Interviewer: What surface does the binder cover on its target, the NADH:ubiquinone oxidoreductase 30kDa subunit domain-containing protein?

Designer: Several strands, nearby loops and an adjoining helical patch, mixing greasy and charged side chains. All structures and outcomes here are computed, not measured.

Interviewer: The target sequence is: MKLRLLGKVYKKQGKAVFVKVKKKDFMKVMEKIHRKTQGRISAITGYDNGKNIELIYTFLLEKYILNVKIEINRKNPFIQSISSLFPAAEIYERENFEMLGVRFEGNKNLKKILLDKASPKTPLRKGGKI

The starting minibinder is: MSKKNDLKAIREVLEALKLILGGKLNPEQARKAYKKIIEILKKFSKKQKKELLRLIGVDPSDDYADTLESVTIAIHKYLRRKRQ

This is the structural model for those sequences.
């Protein structure tokens, strides 16, 4: 798989390669990776860098670890769920929803989490600001 | 940063992680605790990152200990492991 066709390779660290992908290209990139990984994903890591929320999707490939970074808006943080392509992503998306308030469109389990969140009247974006 | 301050910052991260894992925080509190962890980690030396990873049982290799991105990836592995 030619990584520069996915996006900008910005870091190599040991066996890990980091590629920054534009949000508009996100699903095309995930579909390409899905064909190479047989639907496996290792992790989704998120943090607020002060300007944006960064989401890092980690895939274990045969010879290297592929980390795909997407930056999303801090004020209205959401992105398409990839749980239809990578079933294990559902749990990782939940973790990032709980930690950062990022919404993953199409993740069925987030409906339950959203109902539970109604209790503390705090907007998700404000909770992610803290 | 002195050795005492280094250990204090590591302990603060560990305490915040324990609070998140304890399940007693509401969503707003959990996000505050996580934000605090990230702000502390931004100031960590490579040595502090390695020590934190060792204490939470994640491989403290340079693959994880070199950058904020890598340490944060390792912290998410730890949190996932403990929630399972």
């Amino acid at each position: 798989m030619k990584l520069r066709l996915l996006g900008k390779v910005y870091k190599k660290q040991g066996k890990a390669v980091f590629v920054k992908v534009k949000k508009k290209d996100f699903m095309k990139v995930m579909e390409k990776i899905h064909r190479k990984t047989q639907g496996r994903i290792s992790a989704i890591t998120g943090y607020d860098n002060g300007k944006n929320i960064e989401l890092i999707y980690t895939f274990l490939l045969e010879k290297y670890i592929l980390n795909v970074k997407i930056e999303i808006n801090r004020k209205n943080p959401f992105i398409q769920s990839i749980s239809s392509l990578f079933p294990a992503a559902e749990i990782y998306e939940r973790e990032n929803f709980e930690m950062l308030g990022v919404r993953f469109e199409g993740n069925k389990n987030l409906k339950k989490i959203l109902l539970d969140k109604a209790s503390p009247k705090t907007p998700l974006r404000k909770g992610g600001k803290i | 940063m002195s050795k005492k301050n280094d250990l204090k910052a590591i302990r603060e991260v560990l305490e915040a992680l324990k609070l998140i894992l304890g399940g007693k925080l509401n969503p707003e509190q959990a996000r505050k605790a996580y934000k605090k962890i990230i702000e502390i980690l931004k100031k960590f030396s490579k040595k502090q990152k390695k020590e934190l990873l060792r204490l939470i049982g994640v491989d403290p290799s340079d693959d994880y200990a070199d950058t904020l991105e890598s340490v944060t990836i390792a912290i998410h592995k730890y949190l996932r492991r403990k929630r399972q």

What do the binder changes K8E and P27M do?

Designer: Together they are predicted to be helpful, giving a new incumbent. Position 8 has no steady contact either way. In helix 2, P27 only grazes target K117, whereas the longer M27 rests against target F97 and E98, plausibly adding buried surface. Binder K42 also gains a hydrogen bond to target D48's backbone, while binder E69 leaves target Y47.

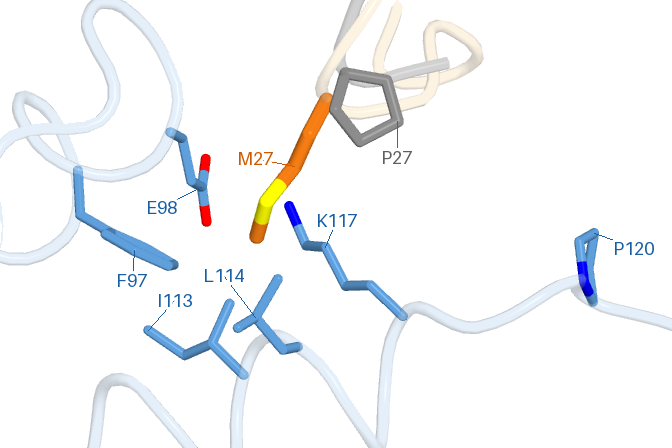
P27M near target F97 and E98, with the old side chain gray, the new orange and target residues blue. Dashes in these pictures mark polar contacts in a single prediction; the description keeps to bonds found in a majority of the models.

Interviewer: And N26S, T72M and H76Q?

Designer: This variant is predicted to be helpful and becomes the incumbent. Loop position 26 stays off the target. In helix 5, M72 keeps threonine's contact with target Y47 but not T45. Q76 still touches target T45, trading a hydrogen bond to I44's backbone for one to E95, which loses its salt bridge with binder R80. Methionine suits an aromatic neighbour, but the credit is shared.

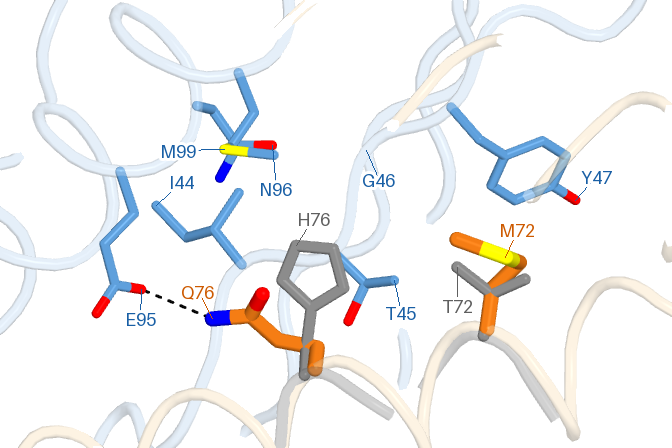
H76Q and T72M near target T45, Y47 and E95.

Interviewer: What about K36E, I38V and S70I?

Designer: They are predicted to be very harmful, leaving no reliable pose. Binder K36 has no steady contact, I38 lies against target Y47, and S70 hydrogen-bonds to target Q13. A charge reversal, a shorter side chain and a lost hydroxyl arrive together, so the cause is unclear.

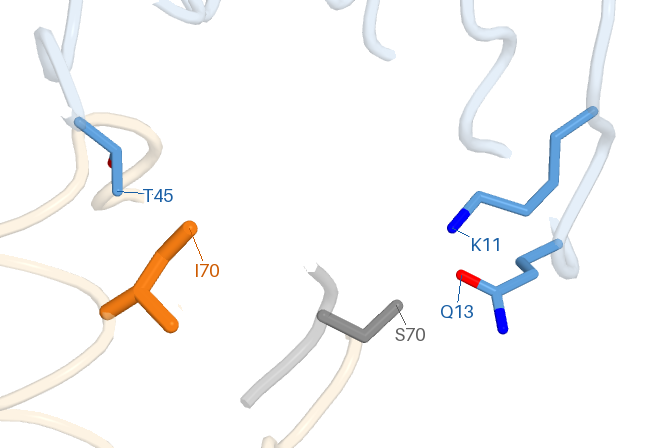
S70I overlaid on the earlier pose, near target K11 and Q13.

Interviewer: Y34F with E69T?

Designer: The pair is predicted to be severely harmful, with no convincing placement. Phenylalanine lacks the hydroxyl with which binder Y34 can bond to target G46's backbone. Binder E69 forms salt bridges with target K11 and K69 and a hydrogen bond to Y10; short, neutral threonine cannot replace that network. Either loss could matter.

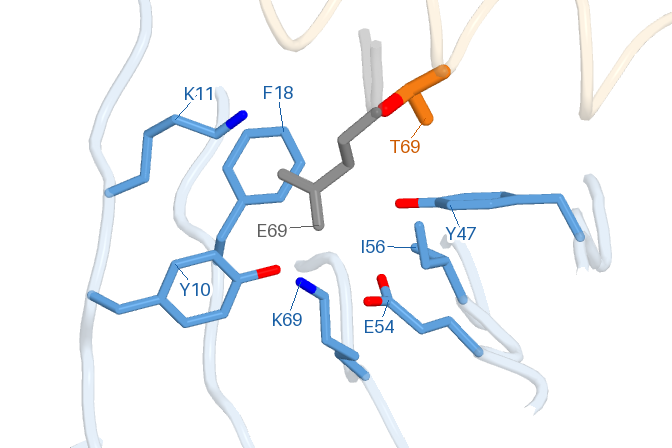
E69T overlaid on the earlier pose, near target Y10, K11 and K69.

Interviewer: L21V and A74G?

Designer: That combination is predicted to be harmful, and the binder shifts. Neither position holds a steady target contact, before or after. Valine and glycine favor helices less than the residues they replace, so the cost may lie in the fold.

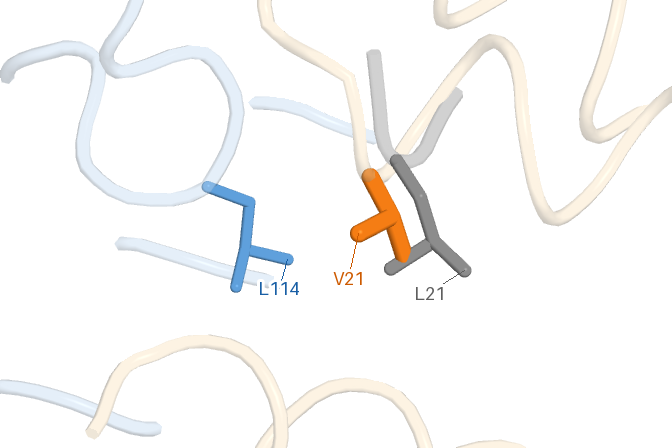
L21V with target L114.

Interviewer: How about A30P, E69K and I73L?

Designer: This set is predicted to be very harmful; no dependable pose emerges. Lysine would put positive charge beside two target lysines. Leucine reshapes binder I73's fit against target F18, T45 and I56, and proline may strain helix 2, where A30 brushes target M99.

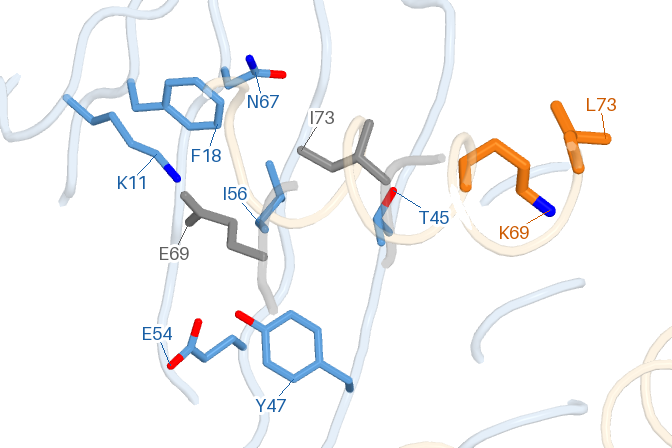
E69K and I73L overlaid on the earlier pose, near target K11, F18 and I56.

Interviewer: And A30P with K42Q and D63E?

Designer: The variant is predicted to be harmful, though it still docks. P30 sits against target M99, so this proline need not abolish the pose. Binder K42 rests on target N49, while Q42 only skims D48 and N49, giving up positive charge near an acid. E63 keeps its backbone hydrogen bond to target Q13 and adds packing, apparently without compensating.

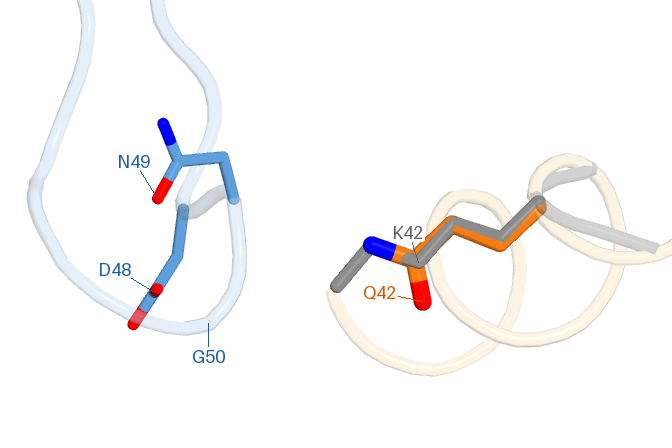
K42Q near target D48 and N49.

Interviewer: I20V, A30E and Y34I?

Designer: These are predicted to be strongly harmful, and the placement becomes uncertain. All three binder positions meet target M99. Valine shortens I20, glutamate brings charge to a greasy patch, and isoleucine lacks both the ring Y34 lays against target M99 and L100 and its hydroxyl.

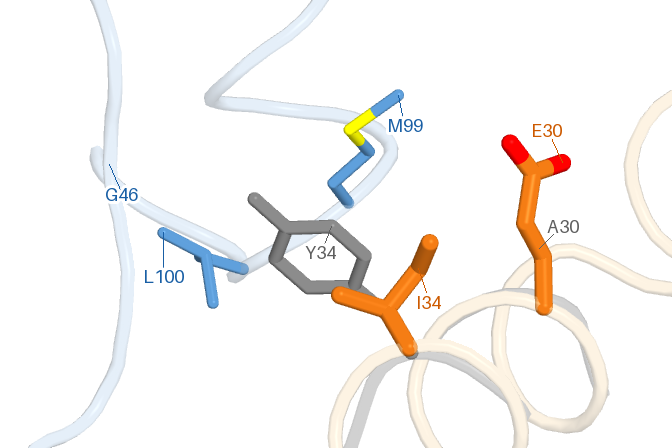
Y34I and A30E near target G46, M99 and L100.

Interviewer: What happens with E69F and M72G?

Designer: They are predicted to be very harmful, with no trustworthy pose. Phenylalanine might suit target F18 and I56, which binder E69 also touches, but cannot form salt bridges. Glycine removes the side chain covering target Y47 and may loosen helix 5.

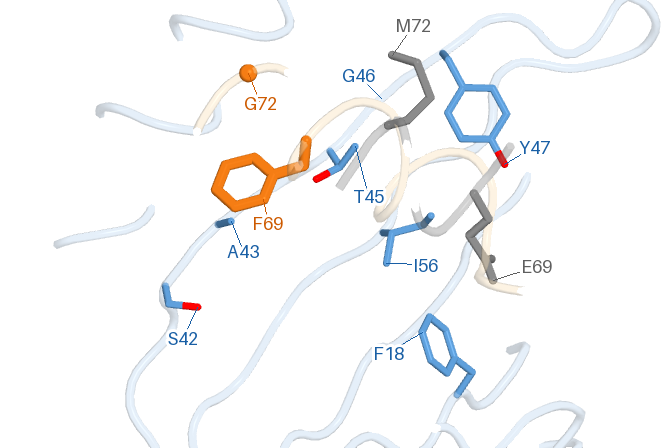
E69F and M72G overlaid on the earlier pose, near target F18, Y47 and I56.

Interviewer: Y64Q, D66E and R83F?

Designer: This trio is predicted to be highly harmful, and the binder moves. Position 64 grazes target Q13 either way. Binder D66 loses its faint contact with Q13, and R83 its faint contacts with target E95 and M99. Such small losses don't explain so large a drop.

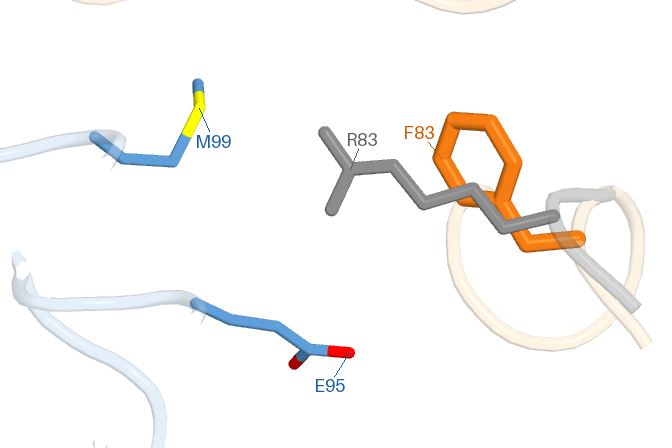
R83F with target E95 and M99.

Interviewer: I20K, A30V and E69H?

Designer: The result is predicted to be very harmful, without a credible pose. Lysine puts charge by target M99, where binder I20 packs and A30 brushes, and valine is a poorer helix former than alanine. Histidine offers the target's lysines no negative partner.

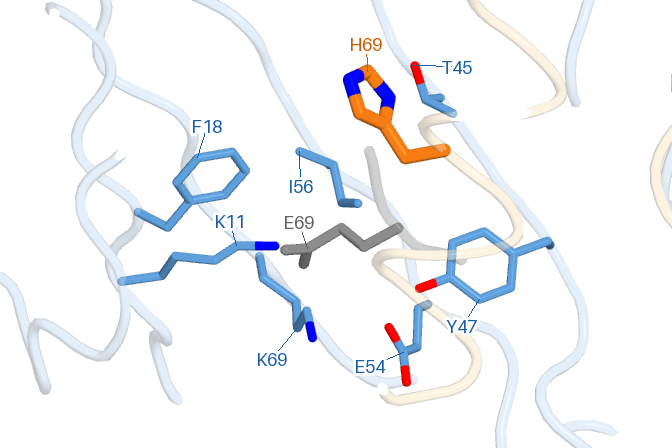
E69H overlaid on the earlier pose, near target K11, E54 and K69.

Interviewer: What of I20L, L68F and E69L?

Designer: They are predicted to be severely harmful, again with no settled placement. Binder I20 and L68 stay hydrophobic but change shape beside target M99 and Y47, respectively. Leucine at 69 would relieve repulsion from target E54, yet forfeits the salt bridges, which I infer matter more.

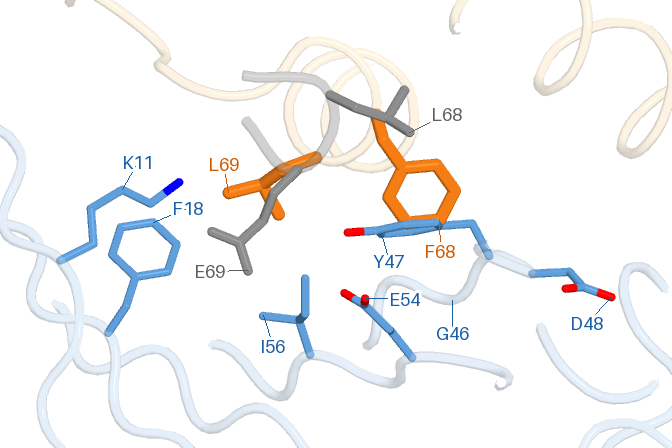
E69L and L68F overlaid on the earlier pose, near target K11, Y47 and E54.

Interviewer: I20V, R31E and R80Y?

Designer: This variant is predicted to be very harmful and finds no reliable pose. Binder R31 hydrogen-bonds to the backbone of target F97 and E98, and glutamate cannot donate those bonds. Tyrosine may not reproduce binder R80's bond to target S42's backbone or its fit against Y92. The shortened I20 further blurs the blame.

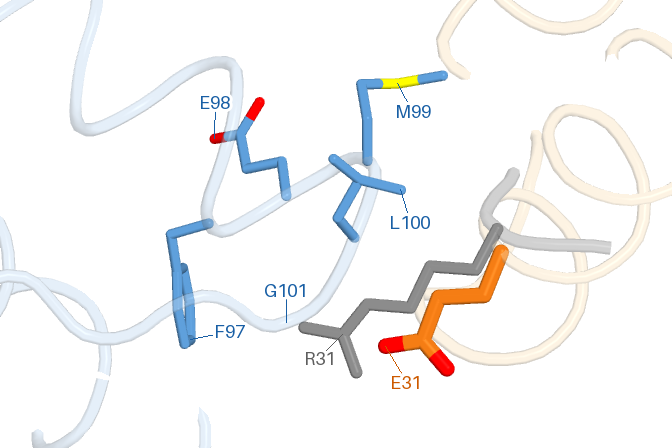
R31E overlaid on the earlier pose, near target F97, E98 and M99.

Interviewer: And R31Y, D63F and L68Y?

Designer: Together they are predicted to be strongly harmful, leaving the docking unresolved. Tyrosine lacks arginine's multiple donors for the target backbone. Binder D63 bonds to target Q13 through its own backbone, so phenylalanine's effect is unclear, and Y68 could crowd target Y47.

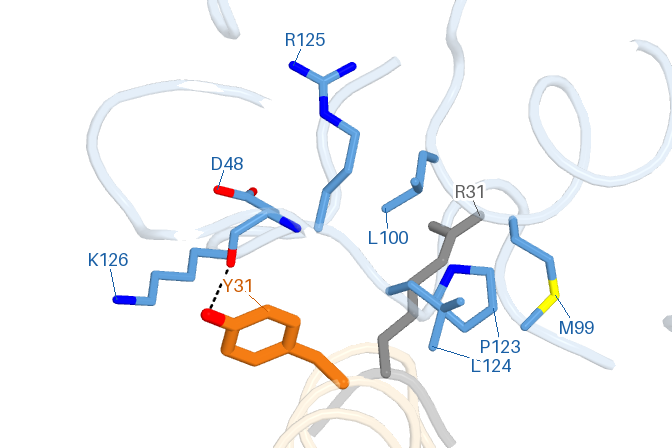
R31Y with target D48, M99 and L100.

Interviewer: A30L, I38V and Y64E?

Designer: These are predicted to be helpful, and the variant takes over as incumbent. Where alanine only brushes target M99, L30 lies against both E98 and M99; a larger, helix-friendly hydrophobe plausibly fills that space. V38 keeps target Y47, and E64 still grazes target Q13. Binder I20 loses M99, so that contact seems dispensable here.

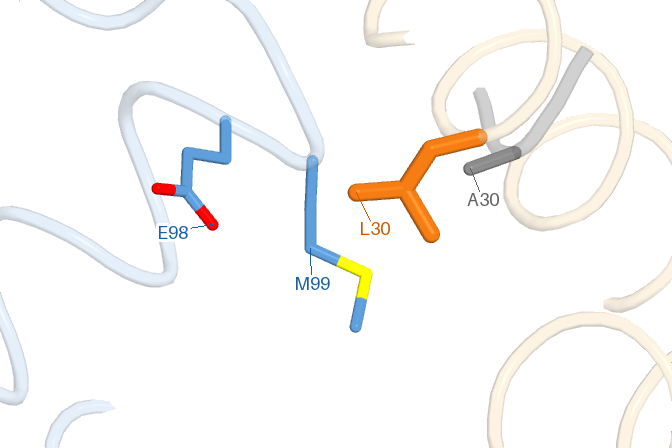
A30L near target E98 and M99.

Interviewer: What about E12R, L41V and S70I?

Designer: The set is predicted to be harmless but no gain, so the incumbent stays. Positions 12 and 41 make no steady contact. I70 exchanges serine's hydrogen bonds to target K11 and Q13 for packing on F18, while binder K42 loses target D48 and N49. With I38V and S70I each tolerated here, their earlier failure may reflect K36E or the combination.

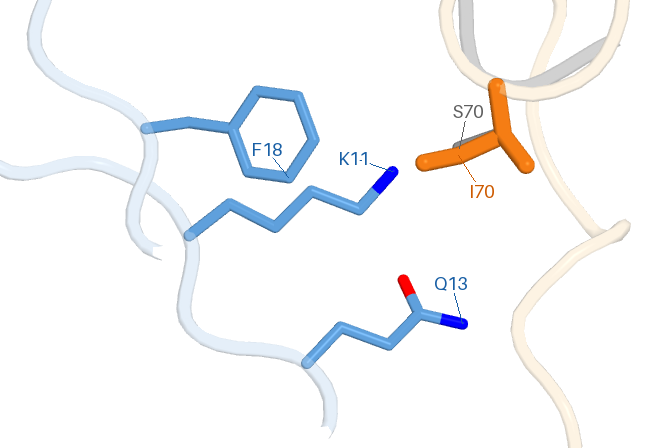
S70I near target K11, Q13 and F18.

Interviewer: Which design is best overall?

Designer: The one carrying K8E, N26S, P27M, A30L, I38V, Y64E, T72M and H76Q, predicted to be far better than the start, with a confidently modelled interface: MSKKNDLEAIREVLEALKLILGGKLSMEQLRKAYKKIVEILKKFSKKQKKELLRLIGVDPSDDEADTLESVMIAIQKYLRRKRQ

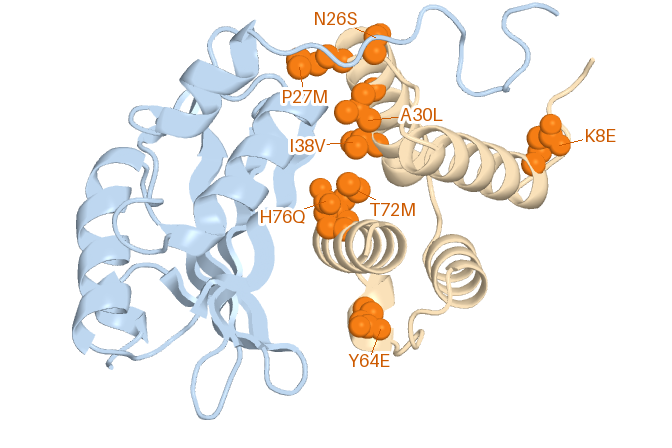
The final complex, target pale blue and binder pale orange, with changed side chains as orange spheres.

Interviewer: What does this target want from a binder?

Designer: The predictions favor hydrophobic side chains at binder 27 and 30 against target F97 to M99, at 38, 68 and 72 around target Y47, and at 73 against target F18 and I56. They favor binder R31, Y34 and K42 bonding to the target backbone, E69 pairing with target lysines, Q76 by target T45, and R80 by target Y92 and E95. Position 70 accepts serine or isoleucine. They disfavor replacing binder E69, R31 or Y34, or putting glycine or proline in the helices, although each such change is seen only alongside others.